Target, a bacterial DUF4258 domain-containing protein: MKKEIIYTTHLQLRIKLRDIPYKLPQKICEEAEERYFDSKTNYSVAVDNIYYKGKIREMVVVYQETIDKIEIVTIHPLKIDEKLSKIKNRRWIKK

Starting binder, a nanobody (VHH) of 124 residues: EVQLLESGGGEVQPGGSLRLSCAASGFTAPIINSSWYRQAPGKQREWVSTIQYGGDTFYAESVKGRFTISRDNAKNTLYLQMSSLRAEDTAVYYCATWTLVRLSPGGVVPKIYWGQGTLVTVKP

The two are predicted to dock like this:
Amino acid sequence: MKKEIIYTTHLQLRIKLRDIPYKLPQKICEEAEERYFDSKTNYSVAVDNIYYKGKIREMVVVYQETIDKIEIVTIHPLKIDEKLSKIKNRRWIKK
Amino acid sequence: EVQLLESGGGEVQPGGSLRLSCAASGFTAPIINSSWYRQAPGKQREWVSTIQYGGDTFYAESVKGRFTISRDNAKNTLYLQMSSLRAEDTAVYYCATWTLVRLSPGGVVPKIYWGQGTLVTVKP
């Protein structure tokens, strides 16, 4: 059974401000293989490399999930120092 | 009314084991995660372990390999099996449950419920 995808108001604003294709957060959330649990926020994190505006960018989608719903909270490009720091301090834990 | 009630705390020697329980009642909204946290004297509350609705489990590095989180859906009870206990595991342990609550059409927000805590003391 497909889960209902819900975009928060924050996500919708972020999409507009960053000129992100409207369906990209859902695509990443559904298809990404690289996933983490964030122990500080209790959110889930999906990371994917996306061809966007002529180059590959590493993008982060923050979401949460129940049996029948996925709520996508935000999307942003991932900085390399940020990812390594969150993994090293064990905030992001591989799913 | 939602209630979370921890039990199973007590005093134990180093290397010993305890099983904590958290009985849940009154939930009417879908559950995202169930978690254990702990707070040692003079320290901030720290995350210990989480089990997600789908069964995935996650552990803080300090307890990995020694603690096991589980959930009995029939009894609506969350467990933390603790083994190889050490003095630094001494703390008040809290269970927490995260749900999604619909506030209005198109609005769904997480809400977290906390238990009152159960004390675990590992003797020096």
């Amino acid at each position: 059974m497909k889960k209902e995808i819900i975009y928060t108001t924050h996500l919708q604003l972020r999409i507009k401000l960053r000129d992100i294709p409207y369906k990209l957060p859902q695509k990443i959330c559904e298809e990404a293989e690289e996933r983490y649990f964030d122990s500080k926020t209790n959110y889930s994190v999906a990371v994917d490399n996306i061809y966007y505006k002529g180059k590959i960018r590493e993008m982060v989608v923050v979401y949460q999930e129940t049996i029948d719903k996925i709520e996508i909270v935000t999307i942003h490009p991932l900085k390399i120092d940020e990812k390594l720091s969150k993994i090293k301090n064990r905030r992001w834990i591989k799913k | 009314e939602v209630q979370l009630l921890e039990s199973g705390g007590g005093e134990v020697q180093p290397g010993g084991s305890l099983r904590l329980s958290c009985a849940a009642s009154g939930f009417t909204a879908p559950i995202i995660n169930s978690s254990w946290y702990r707070q040692a004297p003079g320290k901030q509350r720290e995350w210990v372990s989480t089990i997600q609705y789908g069964g995935d489990t996650f552990y803080a590095e300090s307890v990995k390999g020694r603690f096991t989180i589980s959930r009995d859906n029939a009894k609506n009870t969350l467990y933390l099996q603790m083994s190889s206990l050490r003095a630094e595991d001494t703390a008040v342990y809290y269970c927490a449950t995260w749900t999604l609550v619909r506030l209005s059409p198109g609005g769904v927000v997480p809400k977290i419920y906390w238990g009152q805590g159960t004390l675990v003391t590992v003797k020096p």

The site on the target took in strand residues E4, I6, F37, N42, Y43, S44, Q64, E65, K69, E71, I93 and K94, and loop residues K3, S39, T66, I67, D68, R90 and K95. In the starting complex, binder W47, T50 and F58 gathered around target F37, while binder P30, Y53 and L100 lay against target T66. Numbering is sequential along each chain and follows no antibody scheme.

All structures and binding effects here were computed, and only experiments could confirm them. Each variant was built on the best design so far, called the parent, and compared with it.

The first variant, Y to D at position 53, was classed as strongly reducing predicted affinity. In the parent, this CDR2 tyrosine rested against T66 and I67 in a target loop. With aspartate there, the binder could not be placed on the target with confidence. A short, charged side chain is probably a poor replacement for a ring that covers a partly nonpolar surface, since it reaches less far and is costly to remove from water.

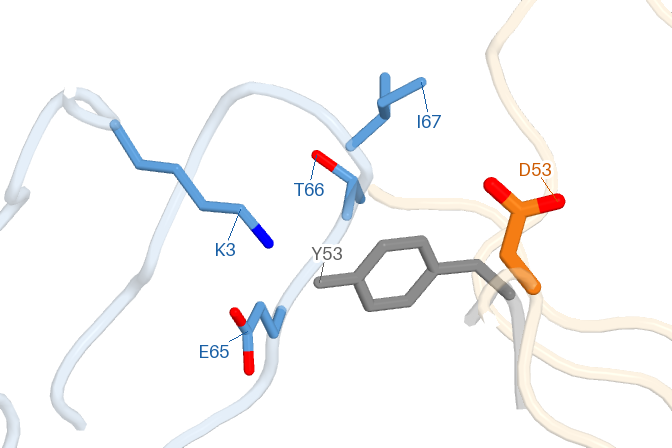
Y to D at binder position 53, laid onto the parent's pose near target K3, E65, T66 and I67, with the old side chain gray, the new one orange and the target's residues blue. The close-ups each come from a single predicted structure, whose polar contacts are dashed; the text counts only contacts that most of the models share.

If F to I were made at position 58, binding would probably be severely compromised. Binder F58, also in CDR2, packed against target F37, I93 and K95, and the isoleucine variant had no reliable modeled complex. Isoleucine is hydrophobic too, but it is branched and lacks a flat face, which suggested that this patch needed a particular shape as well as a nonpolar partner.

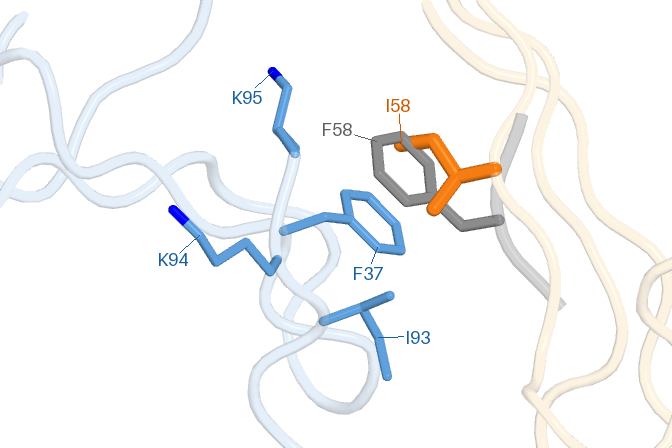
F to I at binder position 58, with target F37, I93, K94 and K95.

Probably, F to W at position 58 left the binder holding the target far less tightly. Tryptophan kept an aromatic face to offer target F37, I93 and K95, yet no dependable binding arrangement emerged. Its fused rings may have been too large for the space that phenylalanine occupied. The starting design remained the parent.

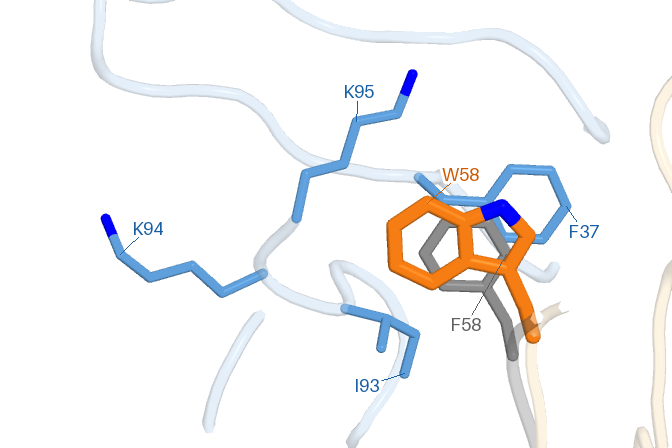
F to W at binder position 58, beside target F37, I93, K94 and K95.

When V to L at position 108 was modeled, the complex was stabilized. This CDR3 valine had only grazed target I6 and E71, whereas leucine packed against target I6 and K69. The extra carbon plausibly gave it the reach to meet the isoleucine and the aliphatic stem of the lysine. This variant became the parent.

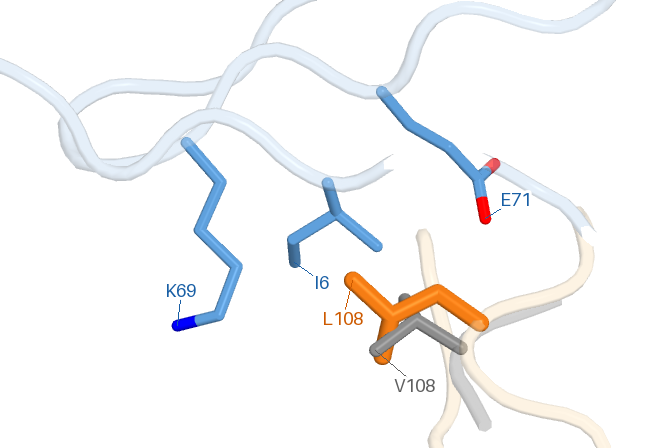
V to L at binder position 108, with target I6, K69 and E71.

Applied together, W to S at position 98 and G to R at position 107 were predicted to benefit binding. Both positions lay in CDR3. Binder W98 had leaned on target N42, and serine gave up that contact, while neither glycine nor arginine at 107 touched the target consistently. Elsewhere, binder R102 gained a salt bridge to target E4. The loop may have settled differently, but the contacts of the substituted residues did not explain the gain, and neither could be credited alone. Both substitutions were carried forward.

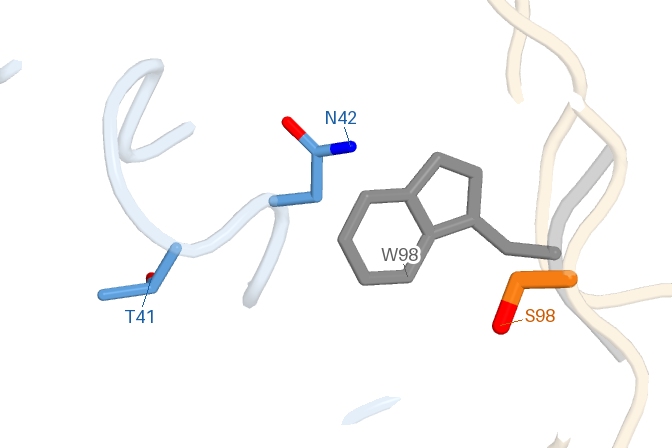
W to S at binder position 98, near target T41 and N42.

The variant pairing I to H at position 32 with F to Y at position 58 fell in the class of large predicted affinity losses. In the parent, I32 of CDR1 lay against target Q64, and binder F58 against target F37, I93 and K95. The variant gave no trustworthy pose from which to read new contacts. Each substitution brought a polar group to a packing position, so either or both could have been responsible.

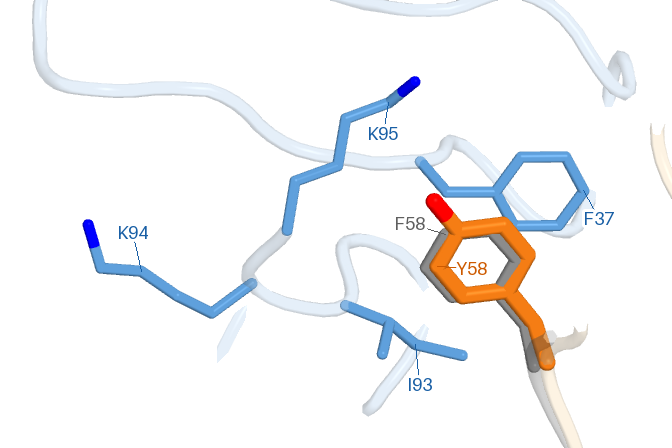
F to Y at binder position 58, with target F37, I93, K94 and K95.

Were I changed to S at position 31, binding would probably suffer greatly. This CDR1 residue only brushed target E65 and T66, as isoleucine and as serine, so the contacts did not account for the loss. One possibility is that isoleucine helped to shape CDR1 and thereby positioned its neighbors in the binder, P30 and I32.

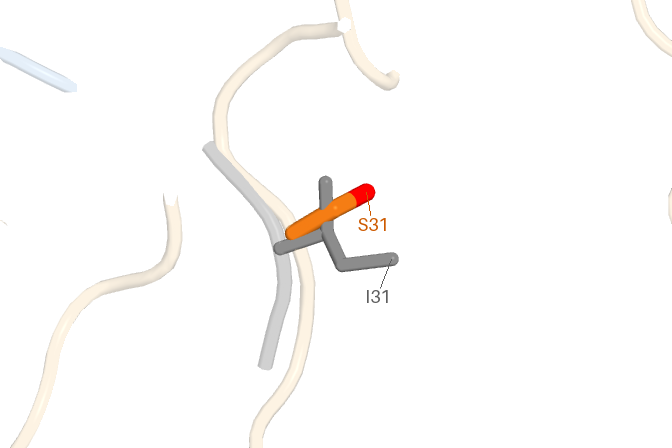
I to S at binder position 31, with no target residue close enough to be drawn.

S to G at position 35 probably left the binder much more weakly bound. The serine, at the end of CDR1, made glancing contact with target N42, and glycine made no lasting contact at all. The salt bridge from binder R102 to target E4 also disappeared. Because glycine allows more backbone freedom, the cost may have come from looser support for the binding loops, though the contacts alone could not show this.

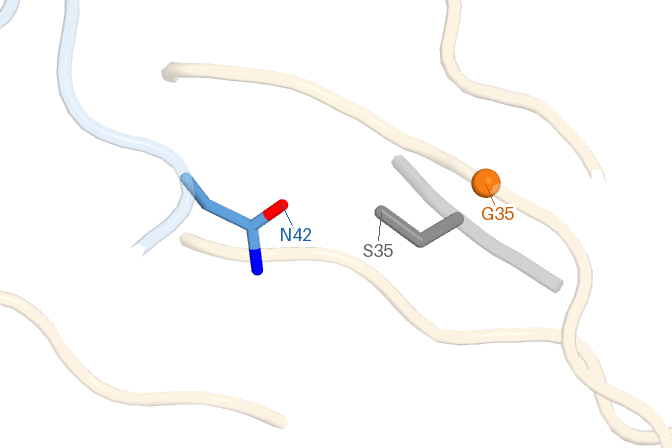
S to G at binder position 35, next to target N42.

Modeling Y to L at position 53 greatly destabilized the complex. In the current parent, the tyrosine hydrogen-bonded to target K3 and E65 and lay across target E65, T66 and I67. With leucine, the binder's placement became uncertain. Leucine offered nonpolar bulk without a ring or a hydroxyl. Taken with the aspartate variant, this suggested that the position needed both a broad packing surface and a polar tip.

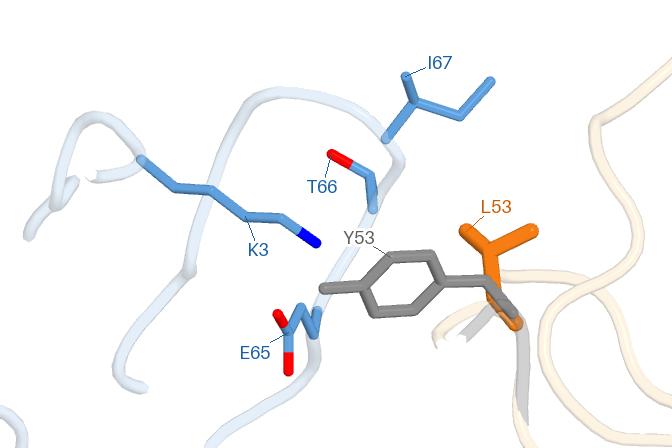
Y to L at binder position 53, with target K3, E65, T66 and I67.

Introduced as a pair, I to H at position 32 and Y to H at position 53 were predicted to be highly detrimental to binding. The parent used these residues to cover target Q64 through I67 and to hydrogen-bond to target K3 and E65. No convincing complex was obtained for the variant. Histidine is aromatic but shorter than tyrosine, and it is much more polar than isoleucine. Histidine at 32 had again arrived with a second substitution, so its own effect stayed unknown.

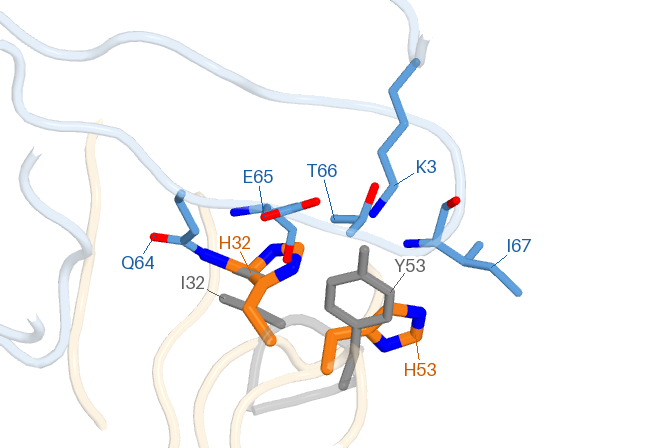
Y to H at binder position 53 and I to H at position 32, with target K3, Q64, E65, T66 and I67.

For F to H at position 58, the computed classification was strongly affinity-reducing. Histidine still met target F37 and K95 but no longer packed against target I93. Binder P110 gained a contact with target Q64, and binder R102 lost its salt bridge to target E4. The smaller, more polar ring probably covered the hydrophobic patch incompletely. Alongside isoleucine and tryptophan, this pointed to a close match between that patch and phenylalanine.

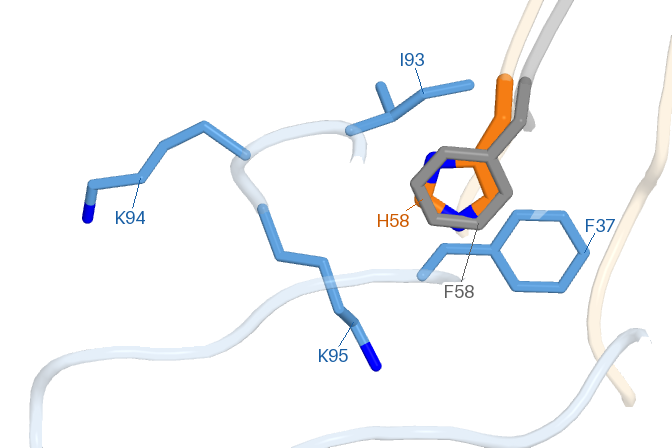
F to H at binder position 58, among target F37, I93, K94 and K95.

If S to T at position 34 and L to Y at position 108 were made together, binding would probably be about the same. Binder residue 34, in CDR1, had no persistent target contact in either form, and tyrosine at 108 packed against target I6 and K69 as leucine had. Binder L100 gained contact with target K69, while binder R102 lost both its salt bridge to target E4 and its proximity to the like-charged target K69. These shifts may have offset one another. The parent was kept.

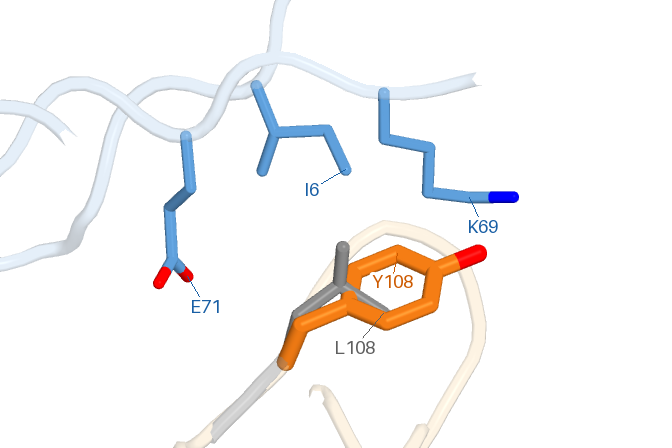
L to Y at binder position 108, with target I6, K69 and E71.

Probably, I to V at position 32 with L to P at position 108 left the binder gripping the target less tightly. Valine preserved the contact with target Q64. Proline kept target I6 but lost target K69, and would also have constrained the CDR3 backbone. That fitted the idea that reach mattered at 108, although the smaller residue at 32 could have contributed.

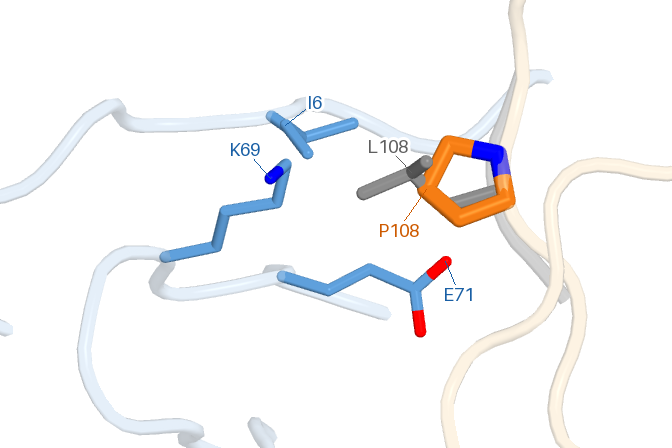
L to P at binder position 108, near target I6, K69 and E71.

When N to I at position 33 and L to F at position 100 were modeled together, the complex was severely destabilized. Binder N33, in CDR1, had hydrogen-bonded to the backbone of target N42, and binder L100, in CDR3, had nestled against target T66 and E71. The variant could not be positioned reliably. An isoleucine side chain cannot make that hydrogen bond, and phenylalanine may have crowded its neighbors, but the two effects could not be separated.

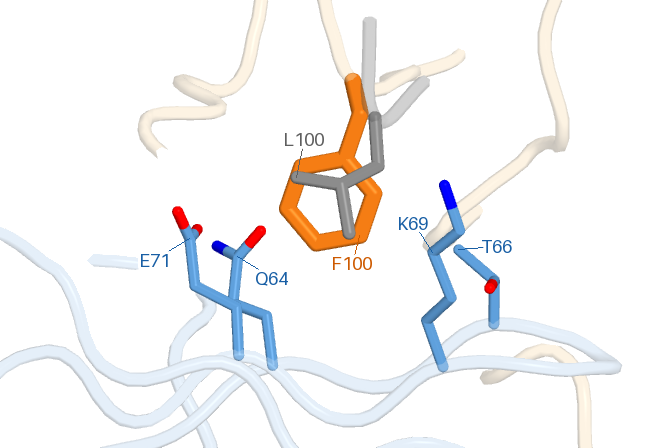
L to F at binder position 100, with target Q64, T66, K69 and E71.

Applied to the parent, A to S at position 29 and P to D at position 30 were predicted to be roughly neutral for binding. Within CDR1, residue 29 had no regular contact with the target before or after. Proline at 30 had rested on target T66, whereas aspartate formed a salt bridge with target K69 and also came near the negative charge of target D68. The new attraction was perhaps canceled by that repulsion and the lost packing. Neither substitution was retained.

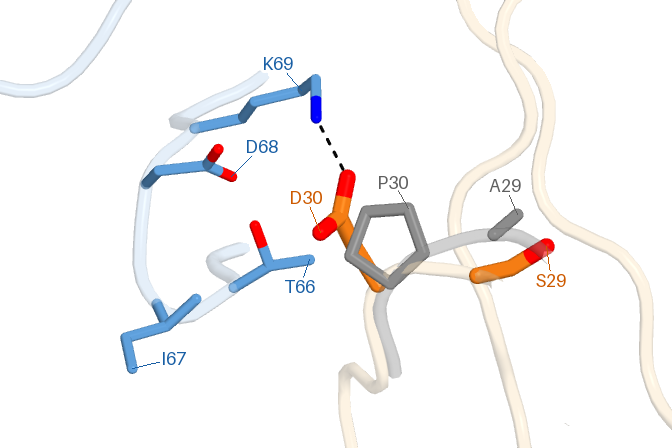
P to D at binder position 30 and A to S at position 29, with target T66, I67, D68 and K69.

The variant combining L to Y at position 108 with V to E at position 109 was classed as enhancing predicted affinity. Tyrosine maintained the packing against target I6 and K69, and residue 109, also in CDR3, only skimmed target E71 in either form. Binder L100 gained contact with target K69, and binder R102 lost both its salt bridge to target E4 and its closeness to target K69. In the binder's framework, E61 stopped packing against target R90, and K64 came close to that like-charged arginine.

Tyrosine at 108 had made little difference when paired with threonine at 34, which hinted that glutamate at 109 mattered, alone or through the combination. No variant isolated it, however, and the contacts offered no clear explanation. Both substitutions passed into the new parent.

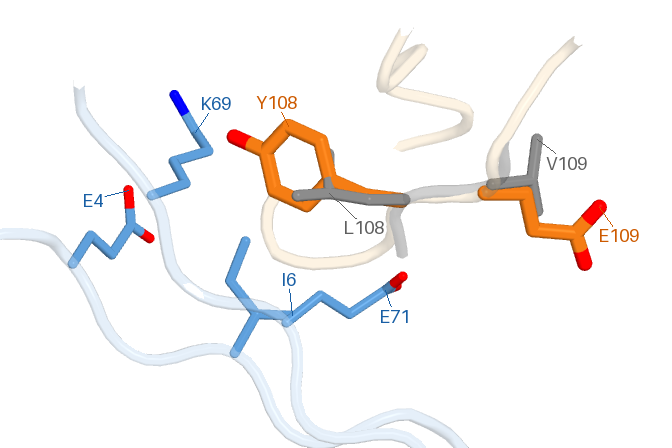
L to Y at binder position 108 and V to E at position 109, with target E4, I6, K69 and E71.

If I to N at position 31 and L to G at position 100 were made, binding would probably be badly compromised. Binder I31 had only light contact with target E65 and T66, while binder L100 by now packed against target T66, K69 and E71. The variant yielded no credible bound structure. Glycine removed that packing side chain entirely, but a polar residue at 31 had already been costly by itself, so both substitutions were plausible causes. The parent was unchanged.

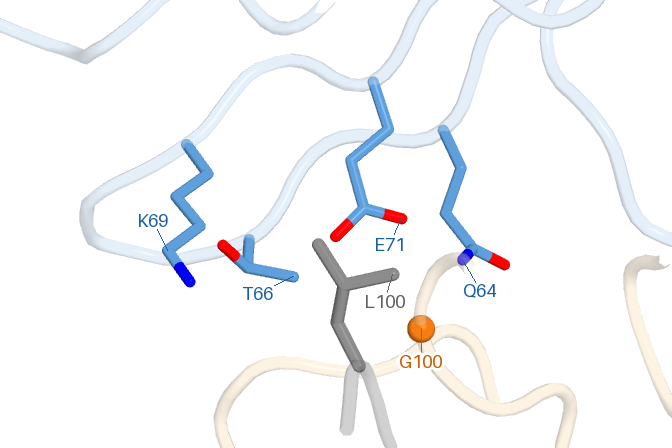
L to G at binder position 100, beside target Q64, T66, K69 and E71.

The best design overall differed from the start by W to S at position 98, G to R at position 107, V to Y at position 108 and V to E at position 109, all in CDR3. Its interface was modeled with confidence, and it was predicted to bind far better than the starting binder.

Its sequence: EVQLLESGGGEVQPGGSLRLSCAASGFTAPIINSSWYRQAPGKQREWVSTIQYGGDTFYAESVKGRFTISRDNAKNTLYLQMSSLRAEDTAVYYCATSTLVRLSPGRYEPKIYWGQGTLVTVKP

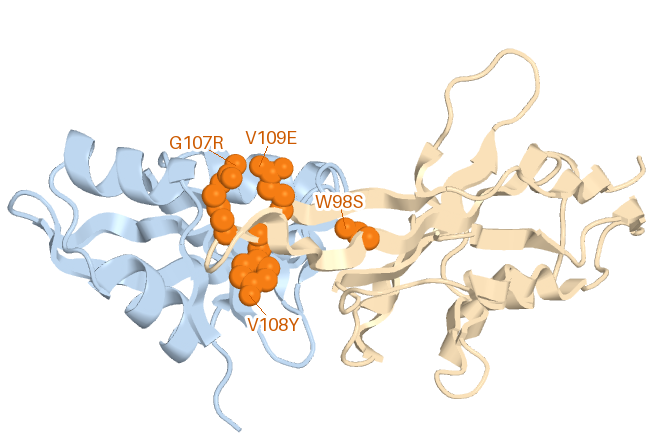
The whole final complex, with the target pale blue, the binder pale orange and the side chains that differ from the start as orange spheres.

Against this target, the predictions favored two specific aromatic residues in the binder's CDR2. Phenylalanine at 58 covered target F37, I93 and K95, and tyrosine at 53 lay along target E65, T66 and I67 while hydrogen-bonding to target K3. In CDR3, they favored a side chain at 108 long enough to reach both target I6 and K69, such as leucine or tyrosine. Serine at 98 with arginine at 107, and glutamate at 109 with tyrosine at 108, were supported only as pairs.

The best design also kept binder I32 against target Q64, binder N33 bonded to the backbone of target N42, and binder L100 against target T66, K69 and E71, though none of these was varied alone. Other contacts were never tested by substitution: binder W47 and T50 packed around target F37, binder Y37 hydrogen-bonded to target N42, binder Q52 hydrogen-bonded to target S44 and K95, and binder E61 formed a salt bridge with target R90.

The predictions disfavored aliphatic, larger or more polar replacements for binder F58, and aspartate or leucine in place of binder Y53. They also went against the paired variants that put histidine at 32, isoleucine at 33, phenylalanine or glycine at 100, or proline at 108. Binder positions 29, 30 and 34 appeared more tolerant in the combinations tried. Light contact did not make a position safe to change, however: binder I31 and S35 scarcely met the target, yet serine at 31 or glycine at 35 brought a large loss in predicted binding.